User: The target is an aspartyl protease from Adonisia turfae.

Target sequence: MAKDSTVAVATAPVAATATGVARVPIIQRRGGTPVIAVNFNGRRYPMILDTGASHTHITRAMANDLGINVVGQASVATASNSRAVVDVGYVESISVGNITHRNLPVSIGDAVPIGLLGNDVYKNFDVILQVNSVEFRPR

Starting minibinder: NKMRVKETRYITVPYEKVKDLKVGEGILNVPNLPDDQPAFGRVIKIDKKKGIAKIQYYIREPV

Predicted structure:
């Protein structure tokens, strides 16, 4: 029922639209952590919203789907290991709600079964968790 | 994916930002960049006495 965009412009809270606040549905929860749909090069993928992650991580399957090649490796901190080496690739376009990044470096691997959306994407936004949605408010 | 290096840049950061890294290691989110664009880079020099590190990083673009 997302076809009523003119009513959202005319009758939705105009202040929320004017401030650039975006509300993104939570499509599931994994261990209490929200999962939201994120666009990669115009294709939607489920992503864990991980407020503890400094960088965004995609699965090997996602990288293959998106045609993302490994361009190097990085050393990253892990919860169970002091440092790990991960493959790095670039995402041409990533968007969620009102947030867009282009040419974003991401880690690639299969440490988790779906991707992790990291602070690199929403660092300029306040992240407000609602019951069924996540709000991204420009800081 | 069809991304190319447009430009190679350098930044000097406080050593504390990269204290767990060694020269030659890649860094996924280069700290203290002057814009909000995340970038992948590599530590090329560490001077613990001065408390600084030098990072080489890349601006990439679609081919």
């Amino acid at each position: 029922m997302a076809k009523d965009s003119t009513v959202a412009v005319a009758t939705a809270p105009v202040a929320a639209t004017a401030t650039g606040v975006a509300r993104v549905p939570i499509i599931q929860r994994r261990g209490g952590t929200p999962v939201i749909a994120v666009n990669f090069n115009g294709r939607r993928y489920p992503m864990i919203l991980d407020t503890g992650a400094s960088h965004t991580h995609i699965t090997r399957a996602m990288a293959n789907d998106l045609g993302i090649n490994v361009v190097g490796q990085a050393s990253v901190a892990t919860a169970s290991n002091s440092r790990a080496v991960v493959d790095v690739g670039y995402v041409e376009s990533i968007s969620v709600g009102n947030i867009t990044h282009r040419n974003l470096p991401v880690s690639i691997g299969d440490a988790v079964p779906i991707g992790l959306l990291g602070n690199d994407v929403y660092k300029n936004f306040d992240v407000i968790l609602q019951v069924n949605s996540v709000e991204f408010r420009p800081r | 994916n069809k991304m190319r290096v447009k430009e190679t840049r350098y930044i000097t950061v406080p050593y504390e930002k990269v204290k767990d890294l060694k020269v030659g290691e890649g860094i996924l989110n280069v700290p203290n960049l002057p814009d909000d664009q995340p970038a992948f880079g590599r530590v090329i020099k560490i001077d613990k006495k001065k408390g600084i590190a030098k990072i080489q990083y890349y601006i990439r673009e679609p081919v």

All structures and binding outcomes here come from computation, not from experiment.

Should I expect the binder replacement R60E to leave binding intact, or change it?

Reply: Expect a change for the worse. R60, on the binder's fourth strand, rests against target V71 and Y90. Glutamate gains a backbone hydrogen bond to target N103 but no longer reaches V71, and binder F40 loses its hold on Y90. The shorter, acidic side chain probably covers this hydrophobic patch poorly.

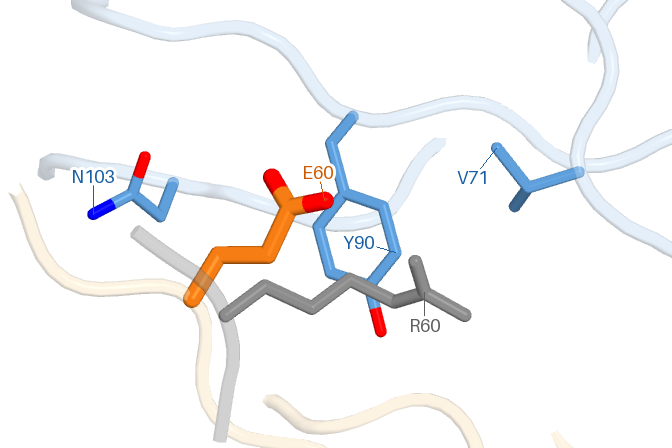
R60E beside target V71, Y90 and N103, with the old side chain gray, the new one orange and target residues blue. In every panel, a dashed line is a polar contact in that particular model; the text follows the consensus of the predictions, so the two can differ.

User: Is D36I predicted to weaken or strengthen binding?

Reply: It is predicted to weaken it. Binder loop residue D36 has no steady partner, and isoleucine only grazes target K123 and N124, polar neighbours that offer it little. Binder P38 also loses contact with target P105, and binder F40 loses its backbone hydrogen bond to target Y90.

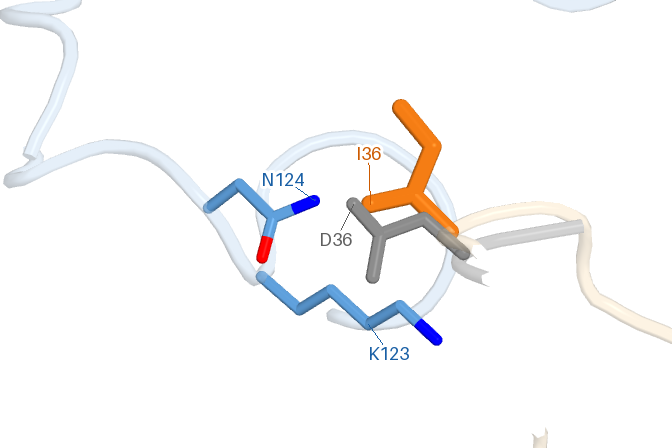
D36I with target K123 and N124.

User: In what direction, if any, would R60W/P62Y move predicted binding?

Reply: Predicted binding stays about level, so the starting design remains the current lead. Tryptophan keeps the contacts with target V71 and Y90 and hydrogen-bonds to Y90. Tyrosine, where proline had no steady partner, meets target V91, E92 and N103 and bonds to the backbone of Y90 and E92. These added contacts bring no clear benefit.

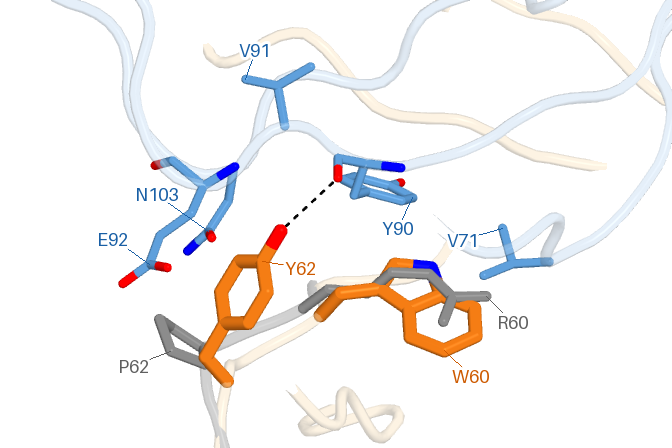
R60W/P62Y with target V71, Y90, V91, E92 and N103.

User: State whether M3Q/P38A is modelled as favourable or unfavourable for binding.

Reply: Unfavourable, as modelled. M3, on the binder's first strand, lies against target N103, whereas glutamine finds no steady partner. Binder loop residue P38 covers target L104 and P105, while alanine reaches only P105. Either loss of packing could be responsible.

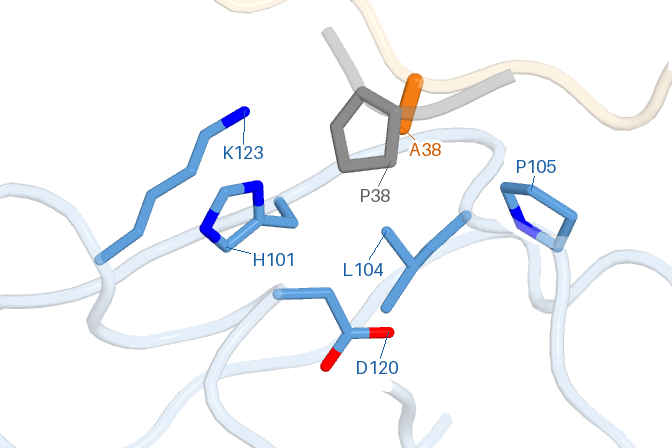
P38A with target H101, L104, P105, D120 and K123.

User: Should I expect L28I to preserve binding, or alter it?

Reply: Expect it to improve; this variant becomes the current lead. In this binder loop, leucine sits against target H55, V88, P105 and V106. Isoleucine keeps them all and adds S107, while binder D36 now touches target K123. Branching closer to the backbone seems to fit this largely hydrophobic patch better.

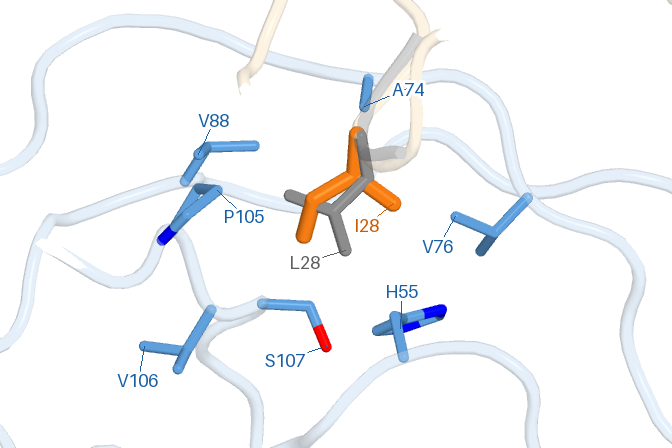
L28I among target residues including H55, V88, P105, V106 and S107.

User: Does Q37I/P62K weaken or strengthen computed binding?

Reply: Computed binding weakens. Binder loop residue Q37 hydrogen-bonds to the backbone of target R102 and N103, which an isoleucine side chain cannot do. Lysine keeps the contact that P62 now makes with target E92 and adds a salt bridge. Binder M3 loses target Y90, and binder D36 its backbone bond to target K123. Neither replacement can be blamed alone.

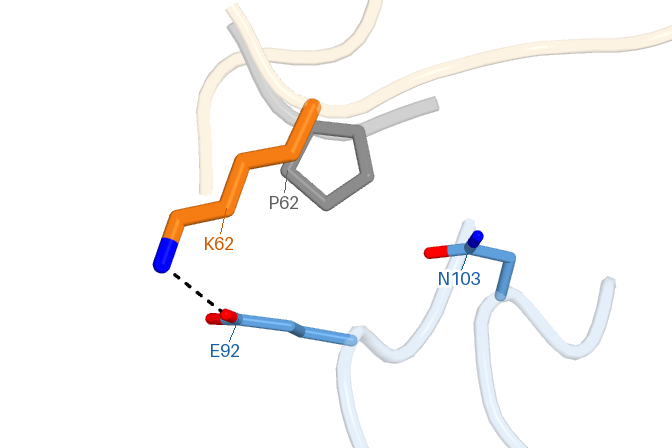
P62K with target E92 and N103.

User: Which way, if any, would Q37L/R60Y move predicted binding?

Reply: Upward, by prediction, and both replacements join the current lead. Leucine also gives up the bonds to target R102 and N103, so those are dispensable here. Tyrosine lies against target V71 and Y90, as arginine did, and its ring may suit them better, though its effect is not isolated. Binder N1 and M3 gain hydrogen bonds to target N41 and N69, respectively, while binder F40 loses target A74.

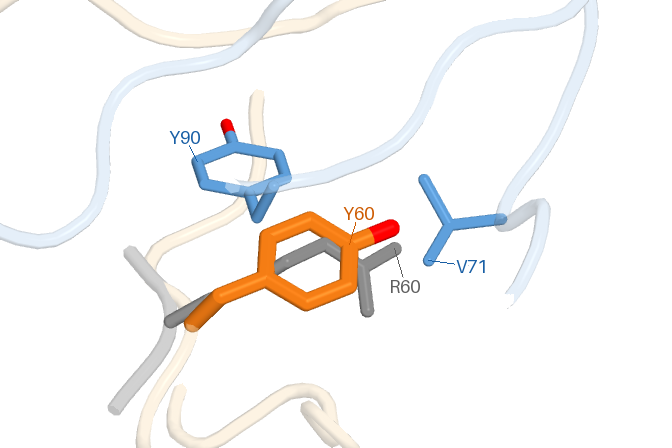
R60Y with target V71 and Y90.

User: Is R42K/Y58E predicted to be favourable or unfavourable for binding?

Reply: The prediction is favourable, and both are carried forward. Binder position 42, on the third strand, has no steady target contact before or after, and position 58, on the fourth, only brushes target Y90 either way. Binder M3 gains target E92 but loses its bond to N69, and binder F40 recovers target A74. The replaced residues' own contacts do not explain the gain.

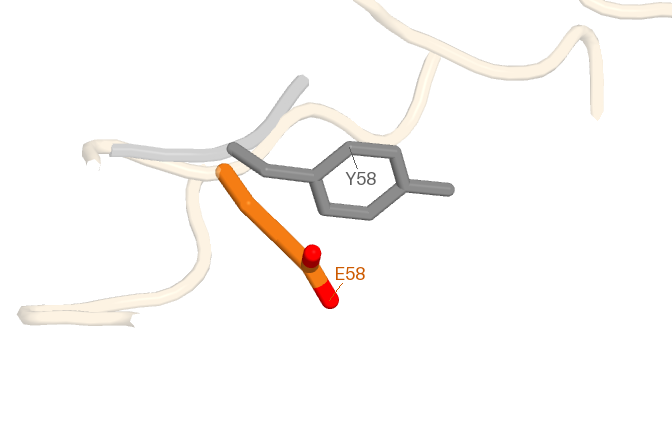
Y58E, with no target residue near enough to draw.

User: Should I expect L21W/E25H to leave binding intact, or change it?

Reply: Expect much weaker binding. Binder L21 lightly touches target S75 and R83, and tryptophan keeps neither contact. Binder E25 rests on S75, which histidine only skims. The binder shifts, breaking the backbone bond between its G26 and target S75, and parting its D20 from target R83 and its I28 from target V88. Either larger side chain might disturb how the second strand sits.

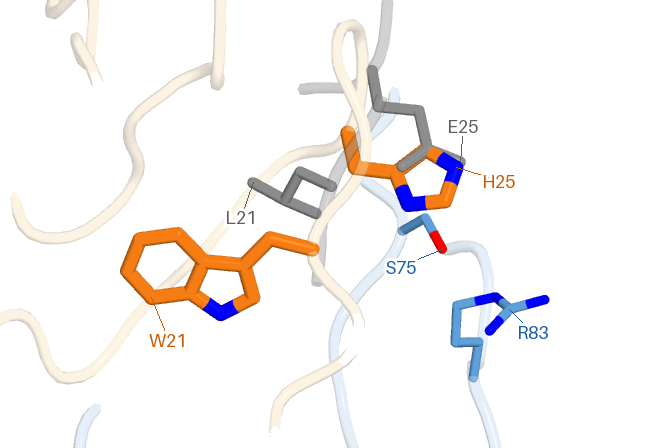
L21W/E25H with target S75 and R83.

User: Does M3V/P38S weaken or strengthen modelled binding?

Reply: Modelled binding weakens greatly. In the current lead, M3 spans target Y90, E92 and N103; the shorter valine merely grazes V71. Serine keeps target P105 but loses L104, as alanine did. Binder N1 also rearranges, losing target I68 and E92 while bonding to G67. Reduced nonpolar packing at both replaced sites is a plausible cause.

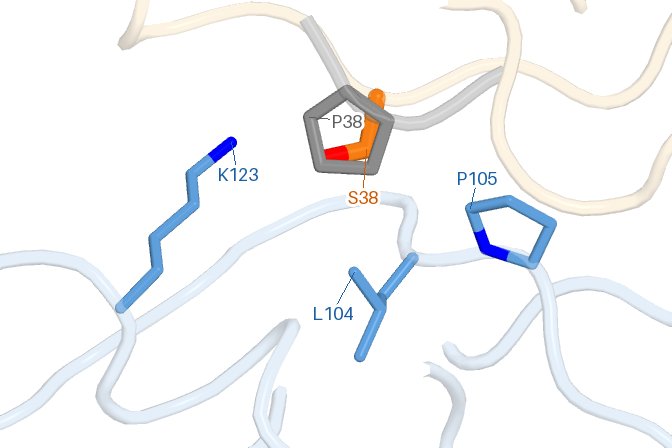
P38S with target L104, P105 and K123.

User: In what direction, if any, would N1D/P38D move computed binding?

Reply: Computed binding goes down. Binder N1 hydrogen-bonds to target N41 and the backbone of L66, Y90 and E92; aspartate retains only the packing against I68. Binder D38 keeps target L104 and P105 and adds a salt bridge to K123. The losses at the terminus may outweigh that gain.

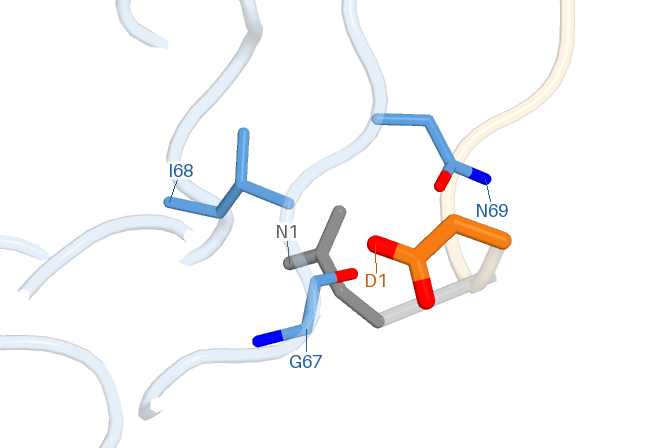
N1D with target G67, I68 and N69, the old binder overlaid on the new pose.

User: State whether M3V/F40Y is predicted to be favourable or unfavourable.

Reply: It is predicted to be unfavourable. Binder loop residue F40 nestles against target V71, G72, Q73, A74, V88 and Y90. Tyrosine preserves all this and adds a hydrogen bond to the Q73 backbone. Valine keeps target Y90 but loses E92 and N103, which makes M3V the likelier cause, without clearing F40Y.

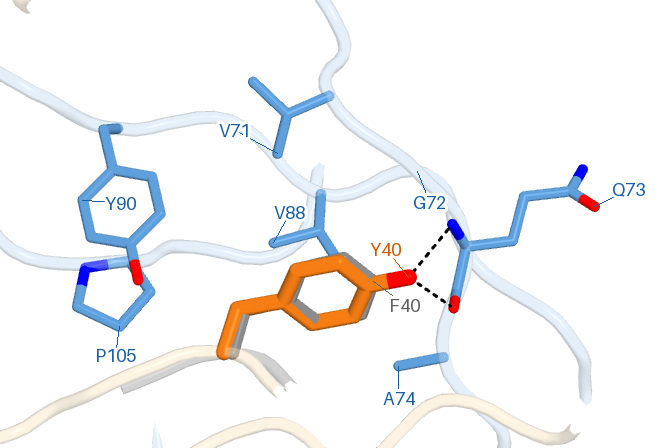
F40Y among target residues including V71, Q73, A74, V88 and Y90.

User: Should I expect G26N to preserve binding, or alter it?

Reply: Expect a large drop. G26, on the binder's second strand, pairs backbone to backbone with target S75. Asparagine instead bonds to the backbone of target Q73 and leans on A74. The binder shifts, its D20 leaving target R83 and its I28 leaving target V106 and S107. The original pairing probably leaves no room for a side chain.

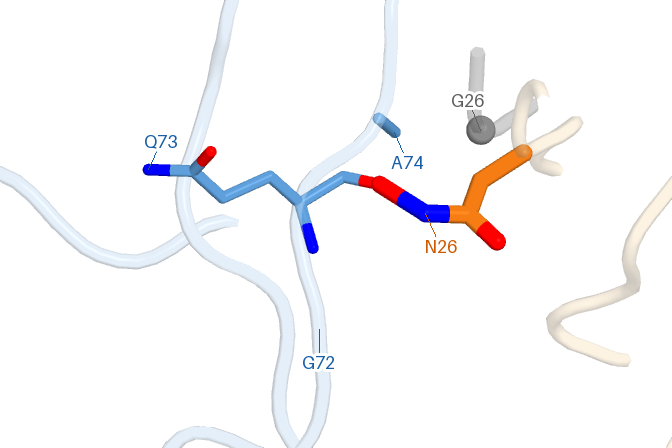
G26N with target G72, Q73 and A74.

User: Is L21Q predicted to weaken or strengthen binding?

Reply: It is predicted to weaken it severely, and the binder cannot be reliably placed on the target. Leucine's slight contacts with target S75 and R83 hardly explain that. It may instead support the binder's own loop ahead of the second strand.

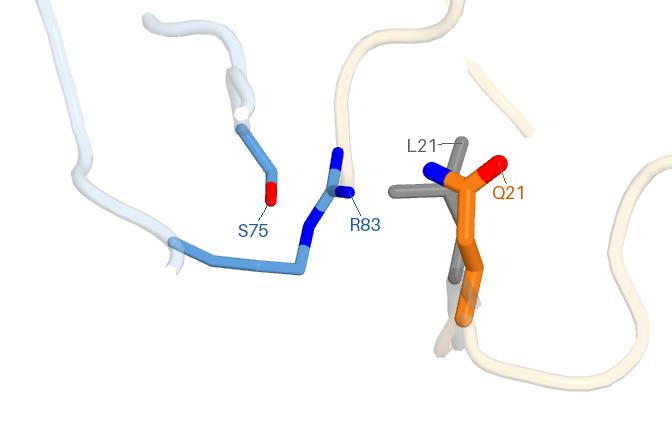
L21Q overlaid on the earlier design's pose, with target S75 and R83.

User: Which way, if any, would Y60A move modelled binding?

Reply: Modelled binding falls steeply. Alanine keeps the backbone bond to target N103 and still touches Y90, but loses V71, as glutamate did. This suggests that the position needs a side chain large enough to cover both V71 and Y90.

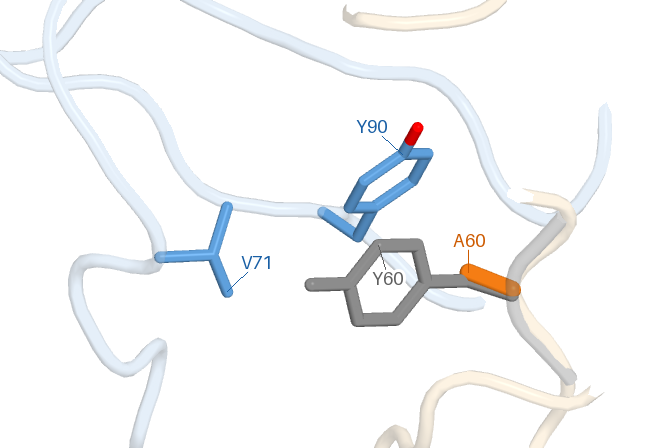
Y60A with target V71 and Y90.

User: Is G26V expected to be favourable or unfavourable for binding?

Reply: It is expected to be strongly unfavourable. No trustworthy arrangement of the complex emerges, so valine's contacts are unknown. As with asparagine, a side chain probably obstructs the close backbone approach that glycine makes to target S75.

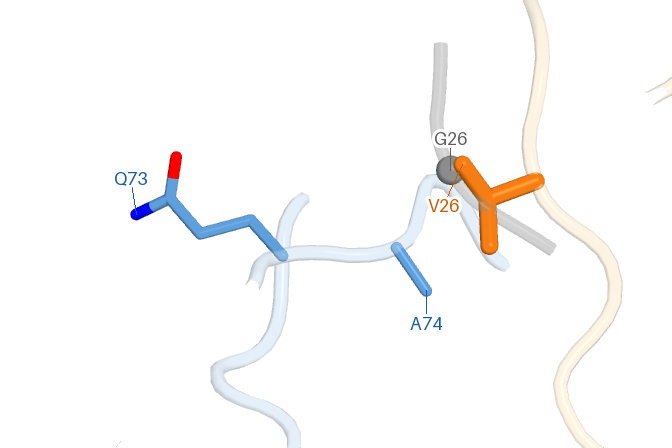
G26V with target Q73 and A74.

User: Which design comes out best overall?

Reply: The current lead, L28I/Q37L/R42K/Y58E/R60Y. It is predicted to bind far better than the starting design, with a confidently modelled interface.

Final sequence: NKMRVKETRYITVPYEKVKDLKVGEGIINVPNLPDDLPAFGKVIKIDKKKGIAKIQYEIYEPV

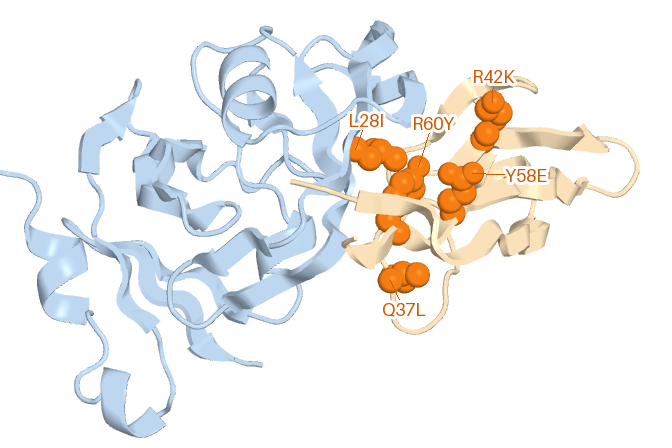
The final complex, with the target pale blue, the binder pale orange and side chains that differ from the start as orange spheres.

User: What does this target want from a binder?

Reply: The predictions favour hydrophobic packing alongside close backbone pairing. On the binder, that means isoleucine at 28 against target H55, V88 and P105 through S107; phenylalanine at 40 against target V71 through A74, V88 and Y90; and a large side chain such as tyrosine at 60, covering target V71 and Y90. They also favour glycine at 26, paired with target S75, and leucine at 21 despite its slight contact.

Binder N1, M3 and P38 look worth keeping, the first for hydrogen bonds and the others for packing, though that evidence comes from paired replacements.

The predictions disfavour a side chain at 26, glutamine at 21, isoleucine at 36, and a small or acidic residue at 60. An extra salt bridge or hydrogen bond is no guarantee of better predicted binding, particularly when existing contacts are lost alongside it.